Student: The site on this ASCH domain-containing protein from Elusimicrobiaceae mixes oily side chains with lysines, arginines and exposed backbone. How does a nanobody cover the oily parts without stranding the polar groups?

The target sequence is: MNKLHLPLTYHWFDEIESGRKTCEYRRFTEGWSKRLSRLKKSDLVVFHRGYSSRTITRRIVNIRLVDGWNLPNEVYQFFGRPNESRFFEITFE

The starting nanobody is: QVQLVESGGGLVQAGGSLRLSCAASGSISRYHVLGWYRQAPGKQRELVAAIINKDFTSYADSVKGRFTLSRDNAKNTVYLQMNSLKPEDTAVYYCNVGIRGEYWGQGTQVTVSS

Predicted starting complex, target first:
Amino acid sequence: MNKLHLPLTYHWFDEIESGRKTCEYRRFTEGWSKRLSRLKKSDLVVFHRGYSSRTITRRIVNIRLVDGWNLPNEVYQFFGRPNESRFFEITFE
Amino acid sequence: QVQLVESGGGLVQAGGSLRLSCAASGSISRYHVLGWYRQAPGKQRELVAAIINKDFTSYADSVKGRFTLSRDNAKNTVYLQMNSLKPEDTAVYYCNVGIRGEYWGQGTQVTVSS
Repeated sequence: MNKLHLPLTYHWFDEIESGRKTCEYRRFTEGWSKRLSRLKKSDLVVFHRGYSSRTITRRIVNIRLVDGWNLPNEVYQFFGRPNESRFFEITFE
Repeated sequence: QVQLVESGGGLVQAGGSLRLSCAASGSISRYHVLGWYRQAPGKQRELVAAIINKDFTSYADSVKGRFTLSRDNAKNTVYLQMNSLKPEDTAVYYCNVGIRGEYWGQGTQVTVSS
């Protein structure tokens, strides 16, 4: 069983903890392509609340490729000016 | 550098099937992400299907259950099986591979008549 570790801002961590947020986005890059290449359904994602020791764990349900113009607006603000046209969407429960 | 050549397009009646092939000039085994896009006249190119890894393949909602994406690393080839074709599937279909999705084929025309 593989674990994907993702540090988050306090806000996005709390949104995931509450169940309001069930997806995370990462740029389509060589690094992320390699990190995601070994993941399977029901592998785990471990979210870290900032730099604190607090974590929550979710099960990976799906990973897909999405075009950057289809991302939620708050994701654009988080990524800044888009350098890539495509993103990985990681869905978890 | 990898060159991609699509084939298998053509004219087909609604409800029919086509199998698109994308032959690569070199090994595709190191590419984890590969798939197909399509572009209809006057529309933006859209993602049809992409393999993320061996356990995850994504499809556009409009093609789910009708299209199947697969790869054959031994033949350096990517396939798109298209069943239950609709006139709305009419487009030029482009193969896309690469570590950053940088390689594109020239496209193959698919036309679905009513």

Tutor: We can examine that mutation by mutation, comparing each design with the incumbent, the best so far. All structures and binding changes here are computed predictions, not observations. Numbering runs sequentially along each chain, with no antibody scheme.

Student: Binder N96, in CDR3, hydrogen bonds to target R86. What does N96Y do?

Tutor: Predicted binding is about the same, so the starting design stays. The tyrosine rests against R86, and binder R100 and E102 gain salt bridges to target E30 and R86. Hydrogen bonds to R86 are lost, so gains and losses may cancel.

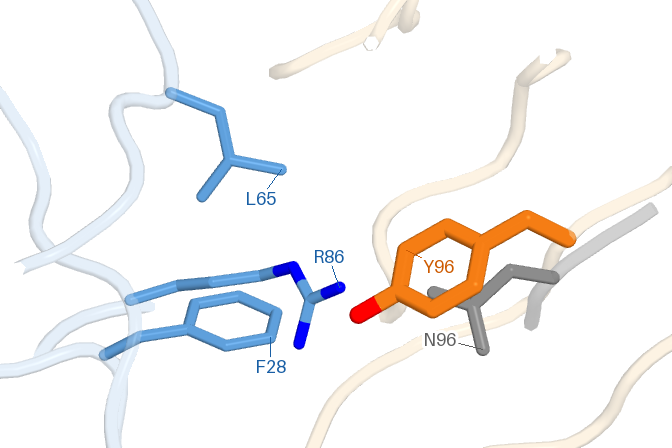
N96Y near target F28, L65 and R86, with the old side chain gray, the new one orange and target residues blue. Throughout, dashed lines are the polar contacts of just the one model drawn; the description keeps to bonds found in a majority of the models.

Student: In CDR2, N53 touches target S37 and hydrogen bonds to the backbone of L36 and L39, while binder G101 bonds through its backbone to target R86. What about N53L with G101R?

Tutor: The pair is expected to hurt. Leucine reaches target L36, S37, I63 and F88 but cannot make those side-chain hydrogen bonds, and the arginine finds no steady partner. Leaving target backbone unpaired may be the cost, though either mutation could be responsible.

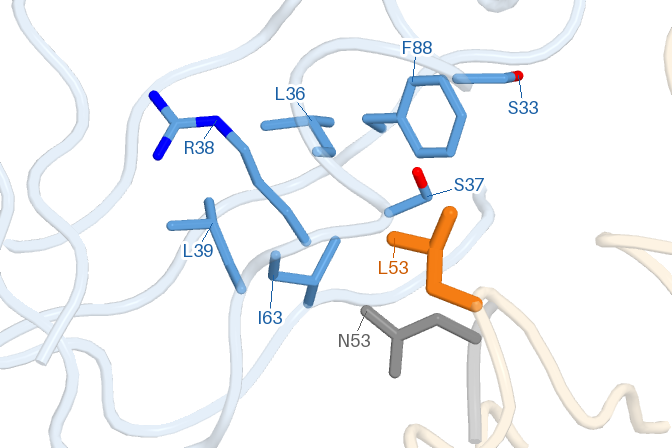
N53L among target L36, S37, L39, I63 and F88.

Student: V33, in CDR1, lies against target F28 and F88. And V33I?

Tutor: No real change is predicted, and valine stays. Isoleucine keeps F28 but loses F88, while binder E46 and L47 pick up target W69 and D67. The extra carbon seems to shift contacts without a net benefit.

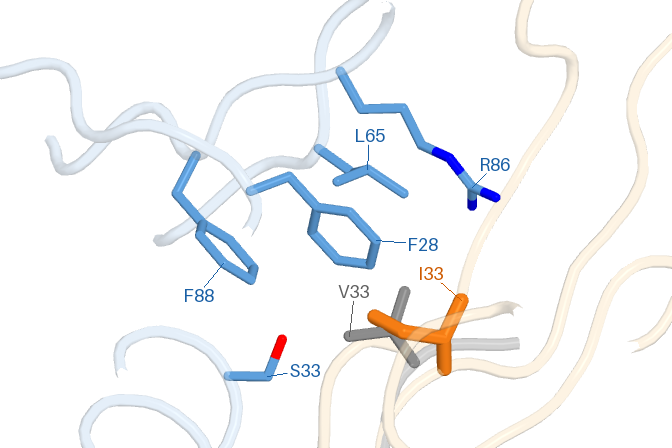
V33I beside target F28, S33 and F88.

Student: Back to binder G101 and its backbone bond to target R86. How does G101S fare alone?

Tutor: It is predicted to bind better and becomes the incumbent. Serine has no steady target contact, but binder H32 gains target S33 and K34 and a hydrogen bond to S37, while other bonds disappear. The effect looks indirect, perhaps through loop shape, and the contacts do not settle it.

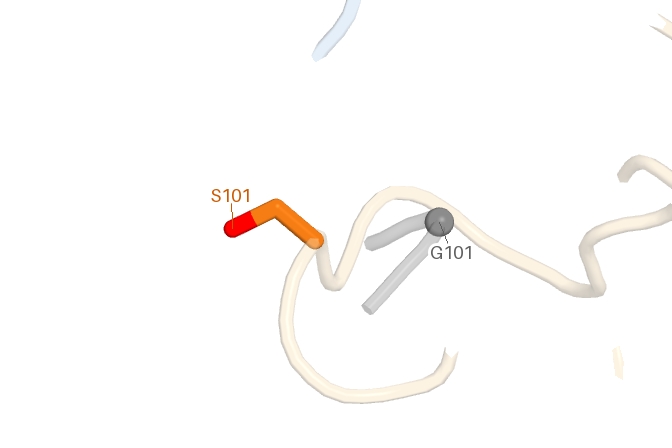
G101S, with the old binder laid onto the new pose and no target residue close enough to draw.

Student: In CDR2, F56 spans target L39, K40, K41, N62 and I63. Binder S58 touches target R64 and bonds to the L65 backbone. What happens with F56M and S58T?

Tutor: Predicted binding is much weaker. Threonine keeps the serine's contacts, but methionine loses L39 and N62. Binder D55 also loses its bond to the target K41 backbone, and binder D61 its salt bridge to R64. I suspect the missing ring, though this pair cannot isolate it.

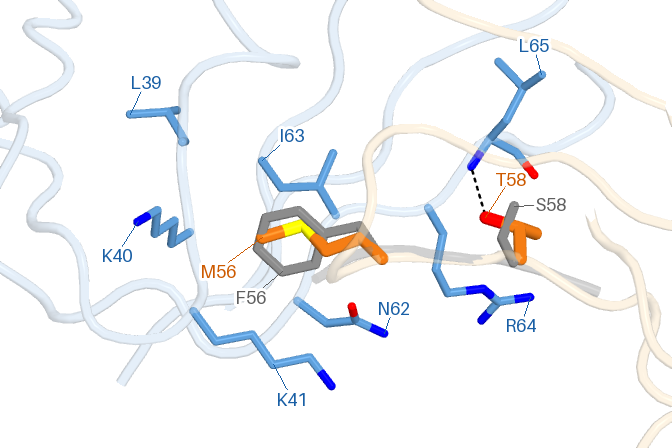
F56M and S58T with target L39, K40, K41 and N62 through L65.

Student: Suppose that same F56 changes along with CDR3's I99, which touches target F28, T29 and E30. What of F56I with I99K?

Tutor: This design is predicted to bind worse. Isoleucine at 56 gives up target L39 and N62, and the lysine only grazes F28 and E30, forming no salt bridge. Thinner contact at both places could explain it.

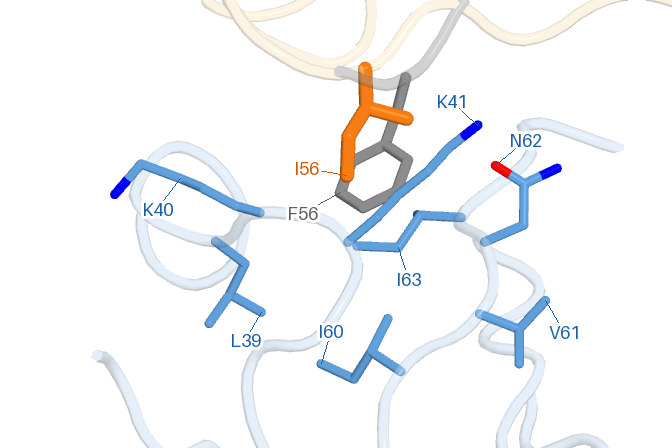
F56I against target L39, K40, K41, N62 and I63.

Student: Binder A50 touches target L65 in the starting complex. How about A50P, together with F56M at the ring beside target K40 and I63?

Tutor: They are expected to hurt badly. No reliable bound arrangement emerges, so there are no new contacts to read. Proline might distort the strand leading into CDR2, adding to any cost of removing the ring.

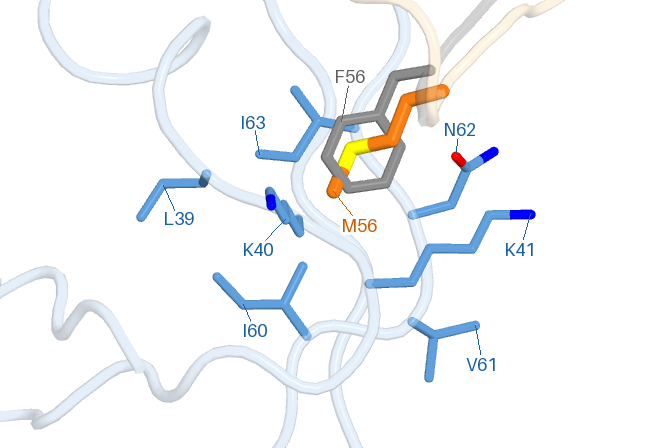
F56M with the target stretches L39 to K41 and I60 to I63.

Student: Binder S58 has its bond to the target L65 backbone, and R100 only brushes target E30. What do S58N and R100L give?

Tutor: Much weaker predicted binding. Asparagine stays against target R64 but bonds to N62 instead of L65, and the leucine merely skims R86. The binder's L47 backbone bond to target D67 and its D61 salt bridge to R64 vanish too. The longer side chain at 58 may disturb the fit along this strand, although R100L could contribute.

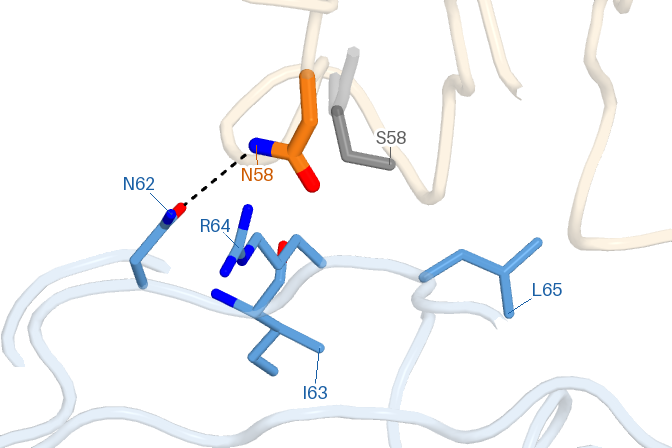
S58N beside target N62, I63, R64 and L65.

Student: Take binder F56 again, spread across target L39 to K41, N62 and I63, and I99, on F28 to E30. What about F56L with I99H?

Tutor: The design is predicted to bind far worse. Histidine keeps the isoleucine's partners, whereas leucine holds only target K41 and I63, and binder D55 loses its bond to the K41 backbone. That suggests a branched side chain covers this surface less well than a flat ring.

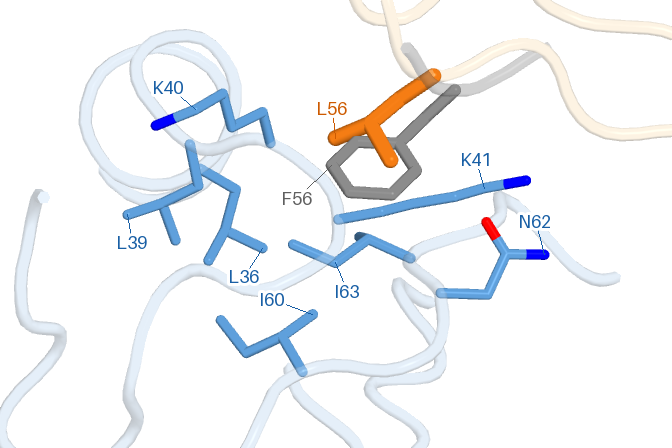
F56L near target L39, K40, K41, N62 and I63.

Student: CDR2's I52 sits against target S37, I63, R64 and F88, and binder R100 is at the fringe of E30. How do I52V and R100N do?

Tutor: Predicted binding hardly moves, so the incumbent stands. Valine loses S37 but retains the rest, and asparagine has no steady contact. The shorter side chain apparently still covers the hydrophobic part.

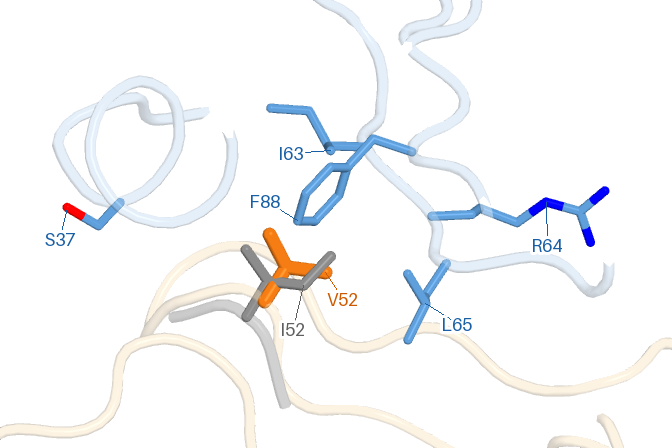
I52V with target S37, I63, R64 and F88.

Student: And from those same binder residues, I52V with R100S?

Tutor: Again the prediction is essentially level. Valine keeps the same partners, and serine finds no lasting one. Together these designs suggest that the arginine contributes little in this incumbent.

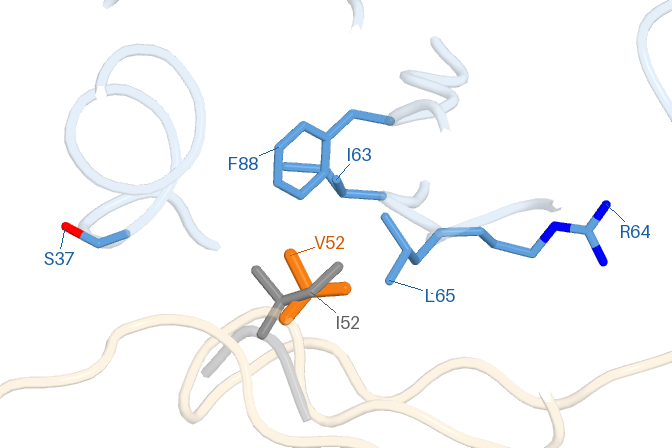
I52V, from the design with R100S, near target I63, R64, L65 and F88.

Student: Next to I52 and its patch around target I63 and F88, binder N53 now bonds to the backbone of target S37 and L39. What about I52H with N53L?

Tutor: Predicted binding is far weaker, and the complex has no trustworthy arrangement. Plausibly a polar ring fits the oily patch poorly while leucine removes the neighbouring hydrogen bonds, but their shares cannot be separated.

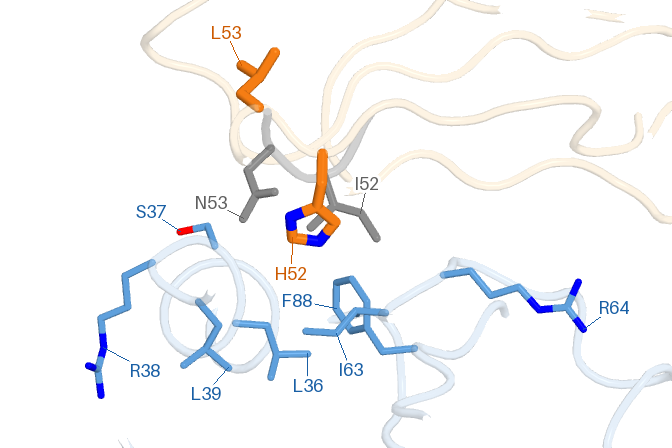
I52H and N53L among target L36, S37, L39, I63 and F88.

Student: What does F56Y do alone, where the binder's phenylalanine meets target L39 to K41, N62 and I63?

Tutor: It is expected to make little difference, and phenylalanine stays. Tyrosine keeps only N62 and I63, while binder N53 regains a bond to the target L36 backbone. Lost contacts alone therefore cannot explain the other designs altered at 56. Aromatic shape may matter more, though each of those carries a second mutation.

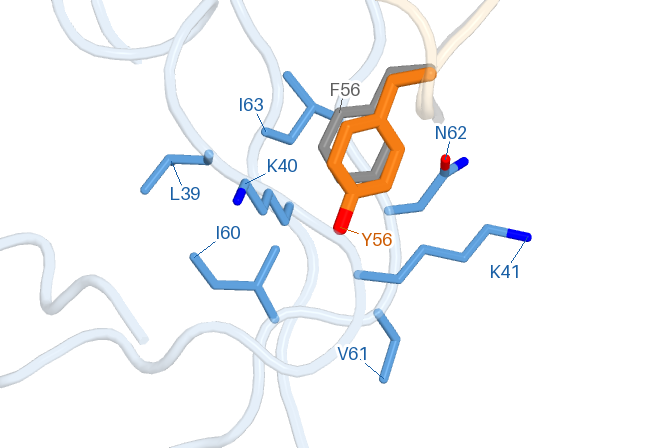
F56Y beside target L39 to K41, N62 and I63.

Student: CDR1's H32 touches target S33, K34 and S37, hydrogen bonding to S37. CDR3's G98 scarcely reaches target F28. What about H32Y with G98L?

Tutor: These are expected to help, and both enter the incumbent. Tyrosine keeps those helix contacts without the hydrogen bond, and leucine settles against F28. Binder I99 withdraws from the target, while R100 meets target E30 and E102 forms a salt bridge with R86. Covering the F28 ring with leucine is a plausible gain, but neither mutation is tested alone.

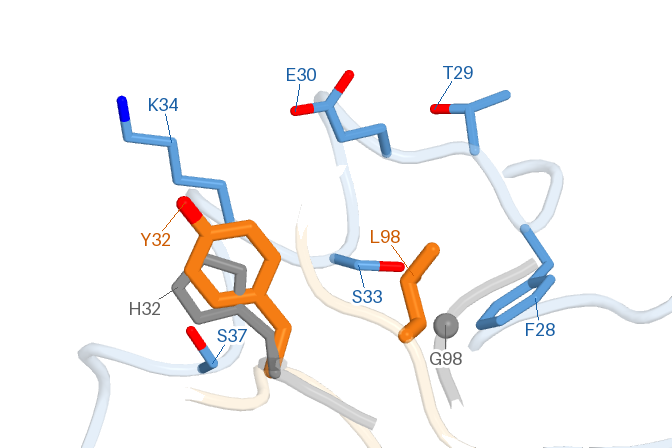
H32Y and G98L with target F28, S33, K34 and S37.

Student: Binder N53 still bonds to the target S37 and L39 backbone, and I99 now just grazes E30. How do N53S and I99G fare?

Tutor: Predicted binding is stronger, and this becomes the incumbent. Serine keeps the S37 contact and the L39 bond, while glycine remains marginal. Binder I52 gains target L65, and F56 gains I60. A smaller polar residue may let CDR2 settle closer, or glycine may relax CDR3.

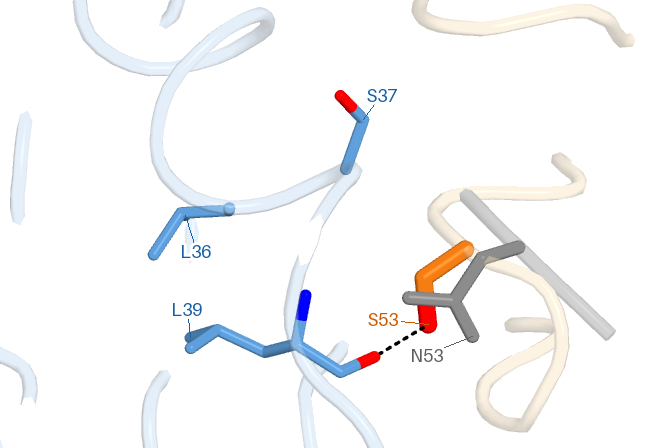
N53S beside target L36, S37 and L39.

Student: Binder I52 now lies on target I63, R64, L65 and F88, and Y59 lightly touches R64. What follows from I52L with Y59L?

Tutor: That design is predicted to bind worse. Leucine 52 keeps I63 and F88 but trades R64 and L65 for target L36 and S37. Position 59 stays peripheral. Leucine's different branching may draw it off the strand, though losing the tyrosine could also matter.

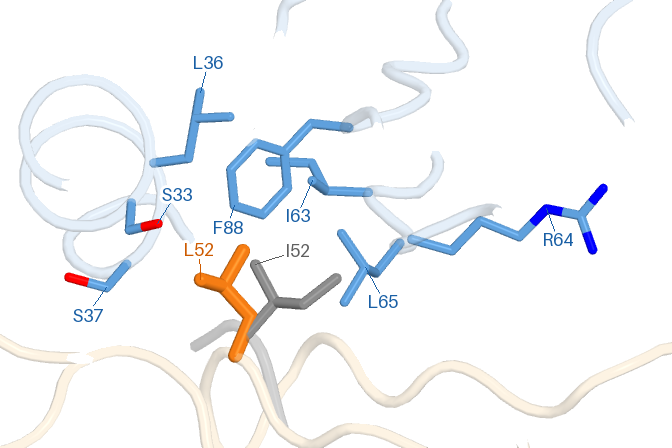
I52L among target L36, S37, I63, R64, L65 and F88.

Student: And I52D alone, replacing the binder isoleucine on target I63, R64, L65 and F88?

Tutor: It is expected to hurt greatly, and no dependable complex is modelled. Despite the nearby R64, a carboxylate here would probably be stripped of water among hydrophobic side chains.

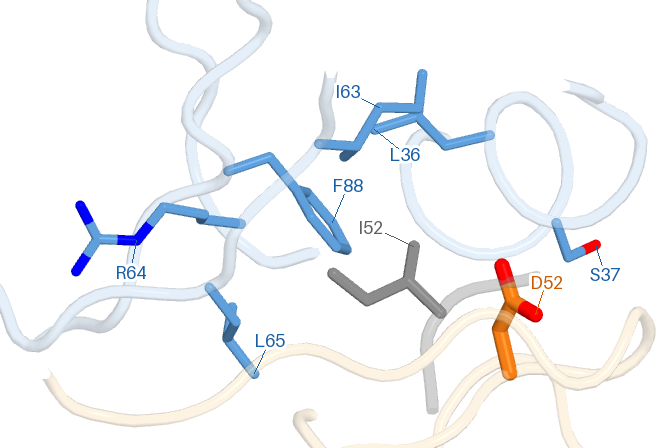
I52D, laid onto the earlier design's pose, near target I63, R64, L65 and F88.

Student: Which design is best overall?

Tutor: The one carrying H32Y, N53S, G98L, I99G and G101S. It is predicted to bind far better than the start, with a confidently modelled interface.

Its sequence is: QVQLVESGGGLVQAGGSLRLSCAASGSISRYYVLGWYRQAPGKQRELVAAIISKDFTSYADSVKGRFTLSRDNAKNTVYLQMNSLKPEDTAVYYCNVLGRSEYWGQGTQVTVSS

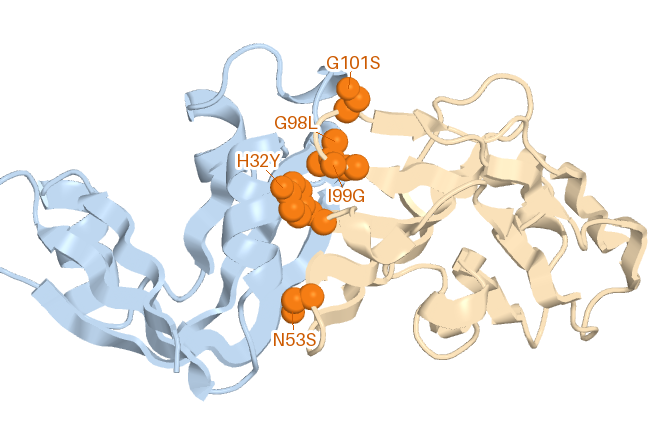
The whole final complex, with the target pale blue, the binder pale orange and side chains that differ from the start as orange spheres.

Student: So what does this target want from a binder?

Tutor: The predictions favor a hydrophobic centre with well-placed polar groups around it. In CDR2, they favor isoleucine or valine at 52 against target I63 and F88, and an aromatic ring at 56 by target N62 and I63. Small hydrogen-bonding side chains suit 53 and 58, where they reach the backbone of target L39 and L65.

Binder V33 and L98 cover target F28, and Y32 lies along the helix at target S33 and K34. Around them, binder D55 bonds to the target K41 backbone, binder D61 pairs with target R64, and binder Y37 and E102 engage target R86. Serine is favored over glycine at binder 101, apparently indirectly.

The clearest thing to avoid is aspartate at binder 52. With less certainty, since they come from paired mutations, the predictions also disfavor histidine or leucine at 52, leucine at 53, a non-aromatic residue at 56, asparagine at 58 and proline at 50.